The binder covers a patch of a thioredoxin family protein from Acidobacteriaceae that is made mostly of loops, with the end of a helix and part of a strand alongside. This surface mixes aromatic rings, glycines and a few charged side chains.

The target sequence is MKVDVLYFKGCPNHMPAVEQVREALRTEGVEASVNEVEITDPVMAQELSFLGSPTIRVNGLDVEPEARGVQSFGFGCRTYTDINGRRSGLPSLASIRTAARESMQP

The starting design, a helical minibinder, is SLSREEVRRALVEIRRLLEEARAAEGLSAEDREKYELLRRHVRLKAEEVRERLRRIRAGELGGSDADEERFYESSLFFLEMVIAQLREILQ

Predicted complex (target, then binder):
């Protein structure tokens, strides 16, 4: 299993996202490589379909299901919205855990 | 006002110059002048992009769509980040 954390340099949620991924993997009992991928500019953001920092992908799939059809790629911050409409700079731990668990099924 | 292609070319060049400045392990007086001029140039580009973004959001430009707005938002965010990083490097 491969988990990618895409970010821009200086994003305050970069390391919190990495830590949340590690917590999710530990809780699910999953072994995975965690890769940190710096997005350096808007052209790279387009090339990698970057929706903003941080973006978390499990085996290439965004942990937020609603984001998987979104095409508004760009260099900037990403906002996650929970079921109560609350905004956050990080996806929920539950979303990451679900993505990891689903990705274990070949 | 800048075309999308002109902005794209500028972003690529500015990124390259920023990486050059970040890789330096010390700045000569000549290098400091070079990167001060770059910071001023990037600030002017950011103002131009900000104004274009304002006009797009105000509906003043025909043919604009969400992808166009996002491109200029993304470009502005990057340019402001470059200004901030150059300030840090030049301190």
């Amino acid at each position: 299993m491969k988990v990618d954390v895409l970010y821009f340099k200086g994003c305050p949620n970069h390391m919190p996202a990495v830590e949340q991924v590690r917590e999710a993997l530990r809780t699910e009992g999953v072994e995975a490589s965690v890769n940190e991928v710096e997005i350096t500019d808007p052209v790279m953001a387009q090339e990698l379909s970057f929706l903003g920092s941080p973006t978390i992908r499990v085996n290439g799939l965004d942990v937020e299901p609603e984001a998987r059809g979104v095409q508004s790629f760009g260099f900037g911050c990403r906002t996650y919205t929970d079921i109560n409409g609350r905004r956050s700079g990080l996806p929920s731990l539950a979303s990451i855990r679900t993505a990891a668990r689903e990705s274990m099924q070949p | 006002s800048l075309s999308r292609e002109e902005v794209r070319r500028a972003l690529v060049e500015i990124r390259r110059l920023l990486e050059e400045a970040r890789a330096a392990e010390g700045l000569s007086a000549e290098d400091r002048e070079k990167y001060e001029l770059l910071r001023r140039h990037v600030r002017l580009k950011a103002e131009e992009v900000r104004e274009r973004l304002r006009r797009i959001r105000a509906g003043e430009l025909g043919g604009s769509d969400a992808d166009e707005e996002r491109f200029y938002e993304s470009s502005l965010f990057f340019l402001e980040m470059v200004i901030a990083q150059l300030r840090e490097i030049l301190q």

All structures and binding effects described here come from computation, with nothing measured. Each variant makes one substitution in the template, the best design so far.

What happens with F78R, in the binder's third helix? F78 rests against the target's D41, P42 and F75. The result is a large predicted loss, and the variant has no reliable pose. Although arginine could in principle pair with D41, it probably cannot replace a flat, nonpolar ring against proline and phenylalanine.

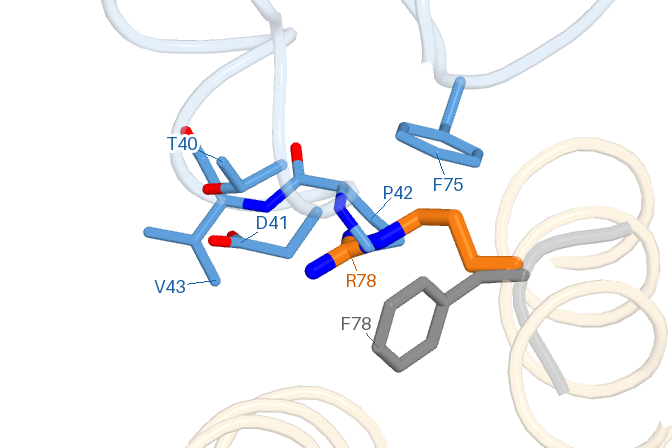
F78R laid onto the earlier design's pose near target D41, P42 and F75, with the old side chain gray, the new one orange and target residues blue. Throughout, dashed lines are the polar contacts of just the one model drawn; the text goes by what most predictions agree on, which may be fewer bonds.

How does S74A fare, one turn back along that helix? The binder's S74 lies against target G74 and F75 and hydrogen bonds to the backbone of F75. This variant scores far below the template, with no clear placement on the target. Alanine lacks only the hydroxyl, which suggests that the hydrogen bond helps fix the helix in place.

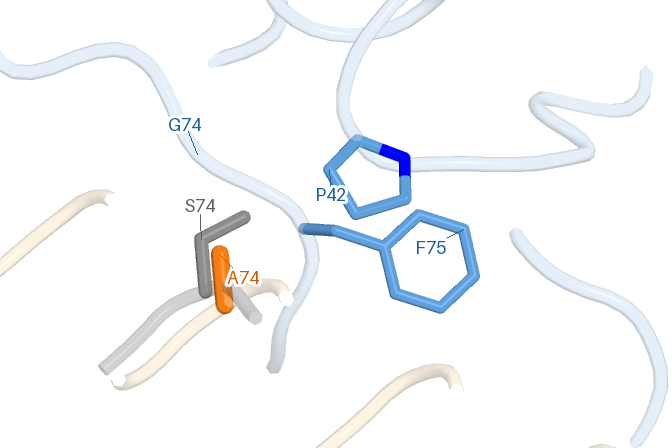
S74A beside target P42, G74 and F75.

What about F77T? The binder's F77 spreads across target F8, F75, G76 and C77. Predicted affinity decreases. Threonine reaches only F75, and a new salt bridge between binder R22 and target E38 does not make up the difference. The short side chain likely leaves too much of the patch uncovered.

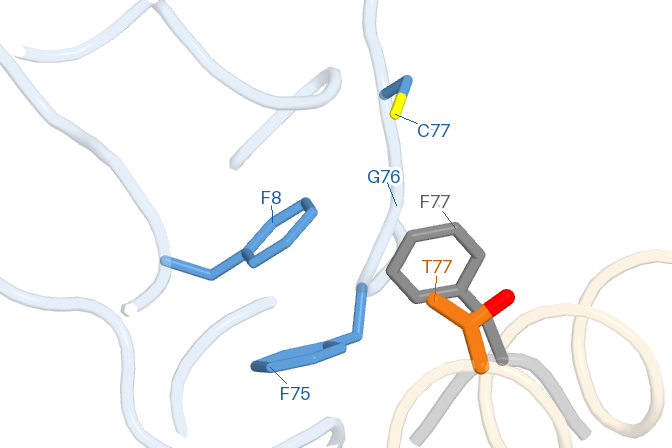
F77T with target F8, F75, G76 and C77.

In the first helix, what does R15H do? R15 leans on the target's D41 and forms a salt bridge with it. Predicted affinity is essentially unchanged, so the template stays. The binder adopts a different pose, in which histidine touches target F8, K9 and F75 and hydrogen bonds to the K9 backbone. These contacts may offset the missing salt bridge, but the shift makes this a poor test of the original arrangement.

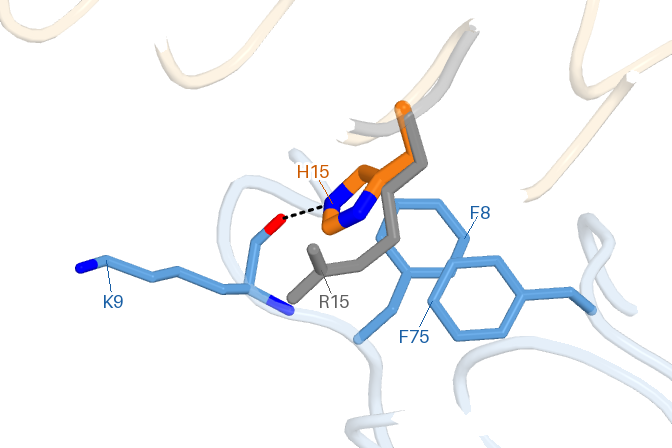
R15H near target F8, K9 and F75, with the old binder laid onto the new pose.

Nearby, binder V12 only grazes target V43, so what comes of V12F? The variant scores level with the template and is not kept. The ring finds no consistent contact with the target, although the salt bridge from R22 to E38 appears again. This position seems to lie at the margin of the interface.

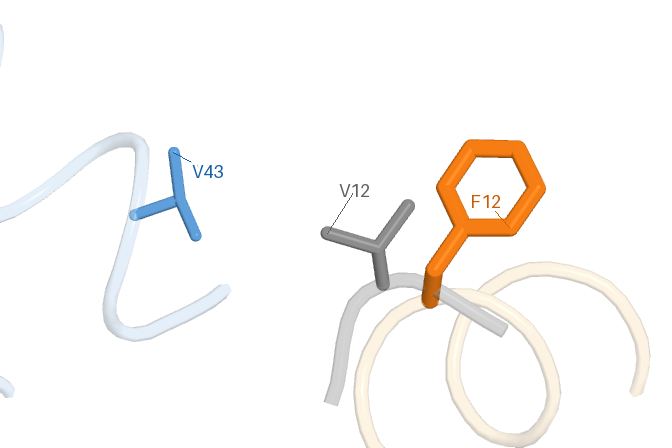
V12F near target V43.

Back in the third helix, how does M81W compare? M81 touches just the target's F75. The substitution brings a predicted gain, and this variant becomes the template. Tryptophan contacts both F8 and F75 and hydrogen bonds to the backbone of target K9. Elsewhere, binder R70 gains a hydrogen bond to the F73 backbone, while S74 stops packing against F75 but keeps its hydrogen bond. The indole probably suits this spot because it offers a broad aromatic face together with an NH donor.

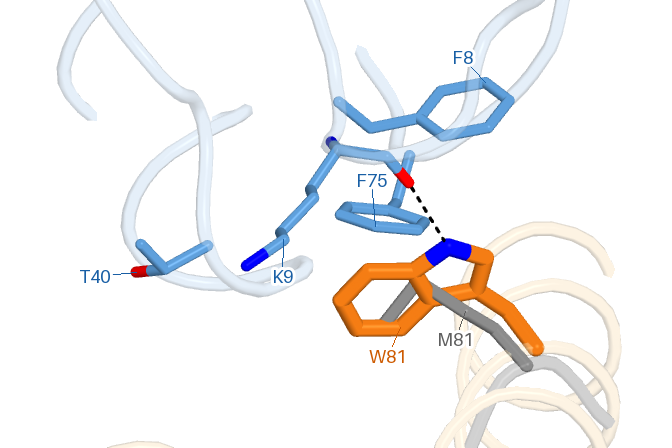
M81W among target F8, K9, T40 and F75.

With W81 in place, what is the effect of S74W? The serine now sits against target G74 and still bonds to the F75 backbone. The substitution is computed to be strongly unfavorable. Tryptophan touches F73 and G74, but the bond to F75 disappears, as does the one from R70 to F73, and binder E19 ends up near the similarly charged target D41. Extra bulk appears to be no replacement for a well-placed hydroxyl.

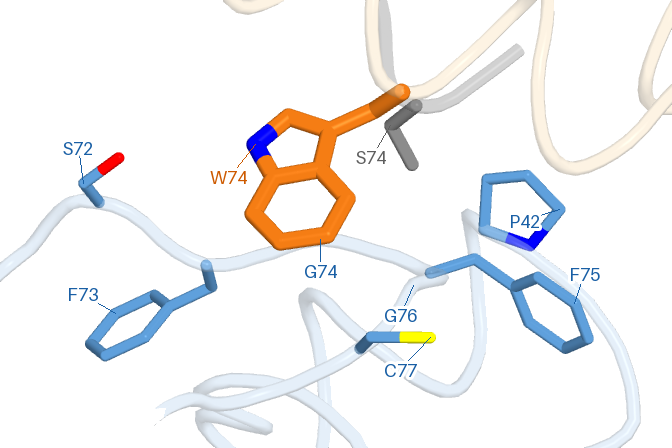
S74W beside target P42 and the loop from S72 to C77.

How does the design respond to F78D, which replaces the ring lying on target D41, P42 and F75? Predicted affinity decreases sharply, and no dependable pose emerges. Aspartate removes nonpolar surface and may also repel D41. Since both charges fare badly here, the lost ring is the likelier common cause.

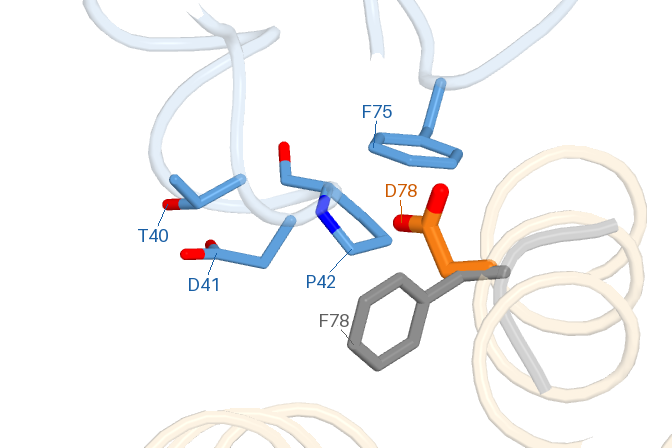
F78D laid onto the earlier design's pose near target T40, D41, P42 and F75.

What does R8I do in the first helix, where R8 now only brushes target V43? The substitution is computed to be neutral and is not carried forward. Isoleucine makes the same glancing contact, so the chemistry here seems to matter little.

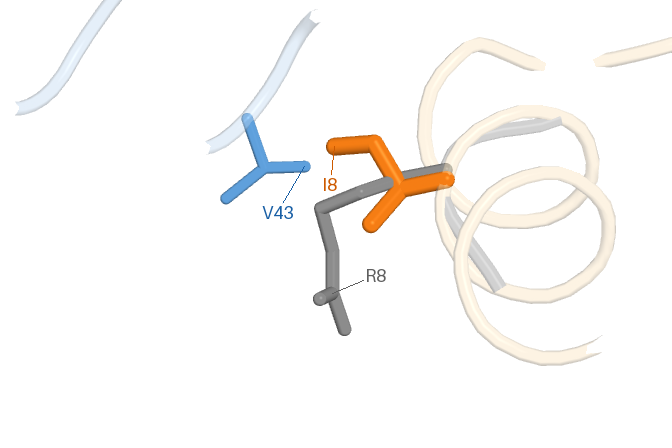
R8I near target V43.

And S74I, again replacing the serine that meets target G74 and bonds to the F75 backbone? This gives a large predicted loss, with no trustworthy pose. Alanine, tryptophan and isoleucine differ widely in size, yet all lack the hydroxyl, which strengthens the case for its hydrogen bond.

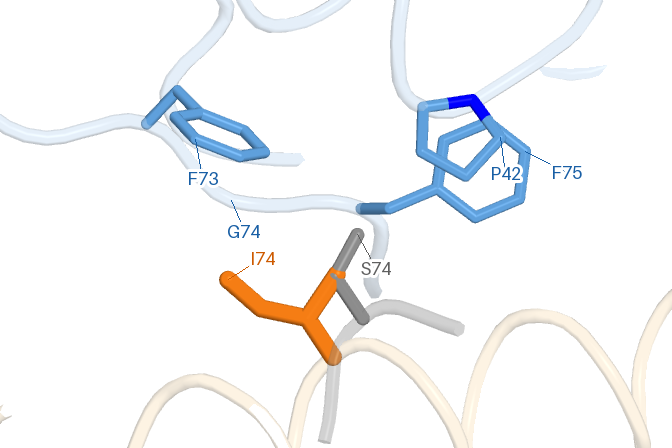
S74I with target P42, F73, G74 and F75.

What follows from F77R, at the ring covering target F8, F75, G76 and C77? The variant scores well below the template. Arginine, like threonine, retains only F75, and R70 loses its bond to the F73 backbone. A long side chain is apparently not enough, and this patch seems to prefer a broad, nonpolar one.

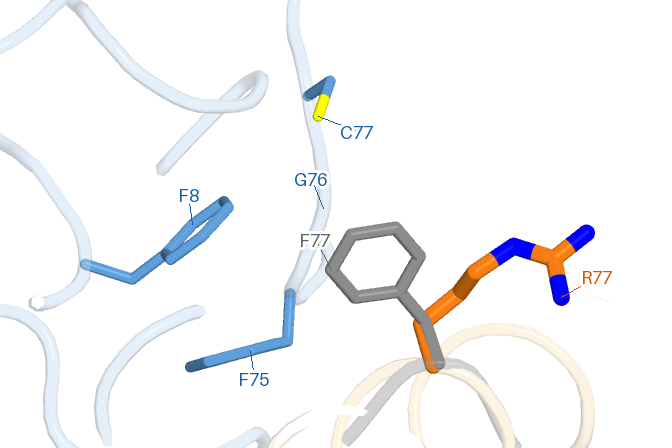
F77R with target F8, F75, G76 and C77.

How does R15M turn out? In the current template, R15 contacts target T40 and D41 and pairs with the charge of D41. Predicted affinity decreases steeply. Methionine still touches D41 but cannot form a salt bridge, suggesting that this pose relies on a positive charge here.

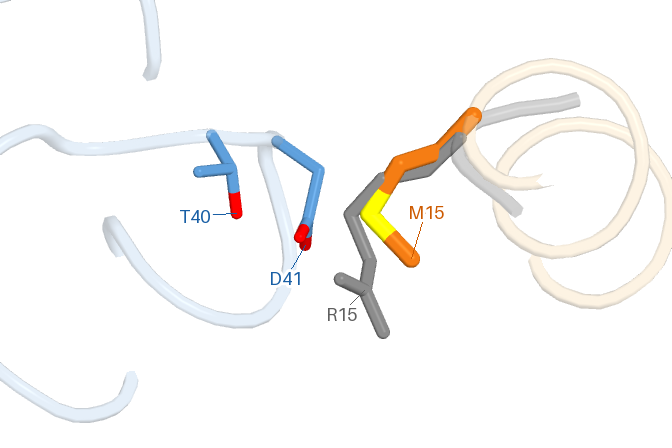
R15M beside target T40 and D41.

And R15K, replacing the same arginine against target T40 and D41? This is computed to be favorable, and K15 joins W81 in the template. Lysine keeps the salt bridge with D41, while the T40 contact and the bond from R70 to F73 both go. Keeping the charge probably separates lysine from methionine, but the contacts do not explain its advantage over arginine.

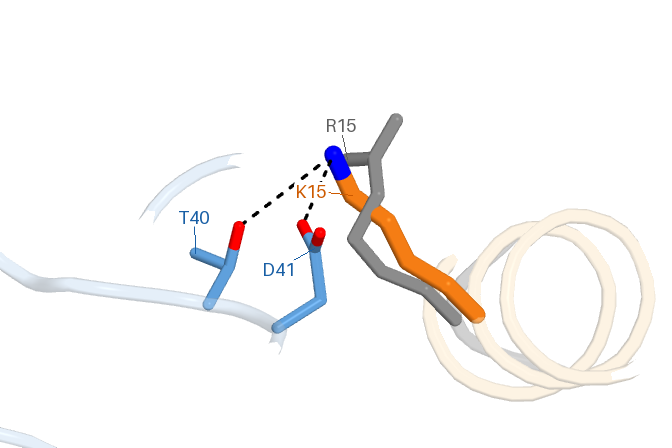
R15K beside target T40 and D41.

What does R70F do in the third helix? R70 lies along target S72 and G74 and hydrogen bonds to the S72 backbone. The outcome is a large predicted loss. Phenylalanine touches S72, F73 and G74 but cannot make that bond, so a donor seems more useful here than additional packing.

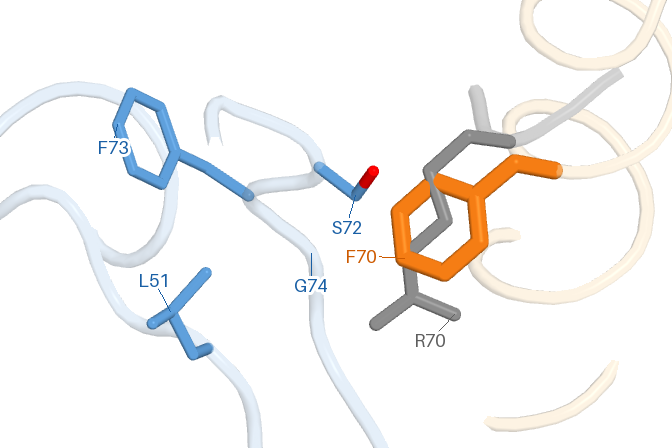
R70F with target L51, S72, F73 and G74.

What happens with W81M, which restores the original residue? W81 contacts target F8 and F75 and bonds to the K9 backbone. The variant scores far below the template. Methionine touches only F75, and renewed packing of binder S74 against F75 does not compensate. This supports the value of tryptophan alongside lysine as well as arginine at position 15.

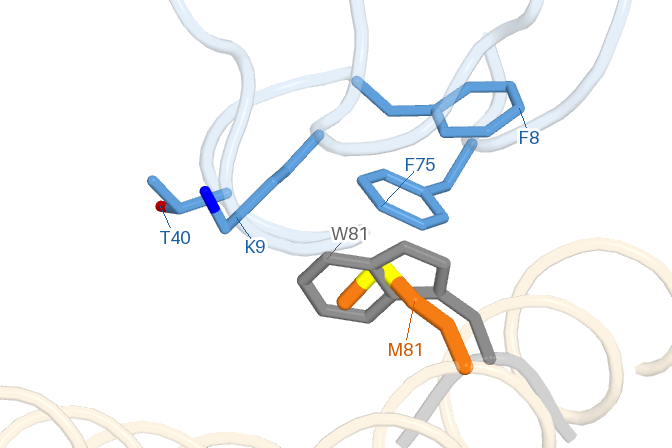
W81M among target F8, K9, T40 and F75.

How does V12M fare, at the valine that skims target V43? Predicted affinity holds about steady, and the template is retained. Methionine reaches both D41 and V43, but added contact at this margin seems to count for little.

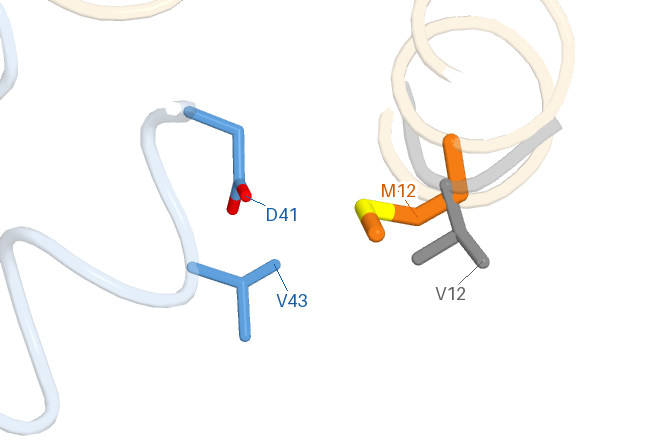
V12M with target D41 and V43.

The best design overall carries R15K and M81W. It scores far above the starting design, and its interface is predicted with confidence.

Its sequence is SLSREEVRRALVEIKRLLEEARAAEGLSAEDREKYELLRRHVRLKAEEVRERLRRIRAGELGGSDADEERFYESSLFFLEWVIAQLREILQ

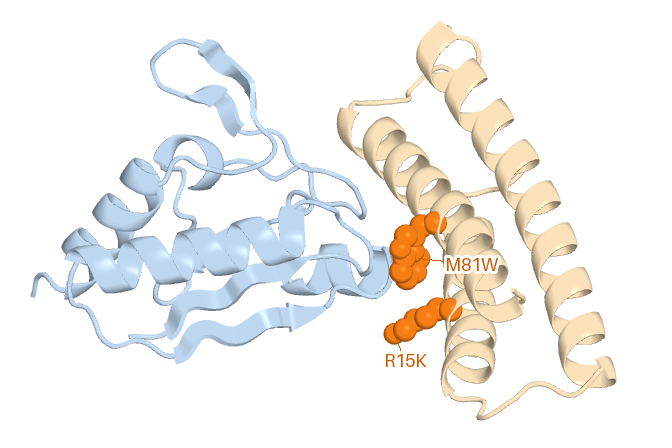
The final complex, with the target pale blue, the binder pale orange and the side chains that differ from the start as orange spheres.

The predictions favor a binder that surrounds the target's F75 with aromatic side chains: F77 reaching toward F8, G76 and C77, F78 against D41 and P42, and W81 against F8. They also favor hydrogen bonds to the target's loop backbone, from binder S74 to F75, R70 to S72 and W81 to K9. Opposite target D41, position 15 does best with a positive charge, lysine ahead of arginine, while histidine keeps pace in another pose.

Binder positions 8 and 12 tolerate the substitutions tried, without predicted benefit. L11 on target P42 and R22 beside E38 and K9 remain untested. The changes to avoid are charged or small polar residues in place of the rings at 77 and 78, methionine at 15 or 81, and hydrophobic side chains that give up the hydrogen bonds at 70 and 74.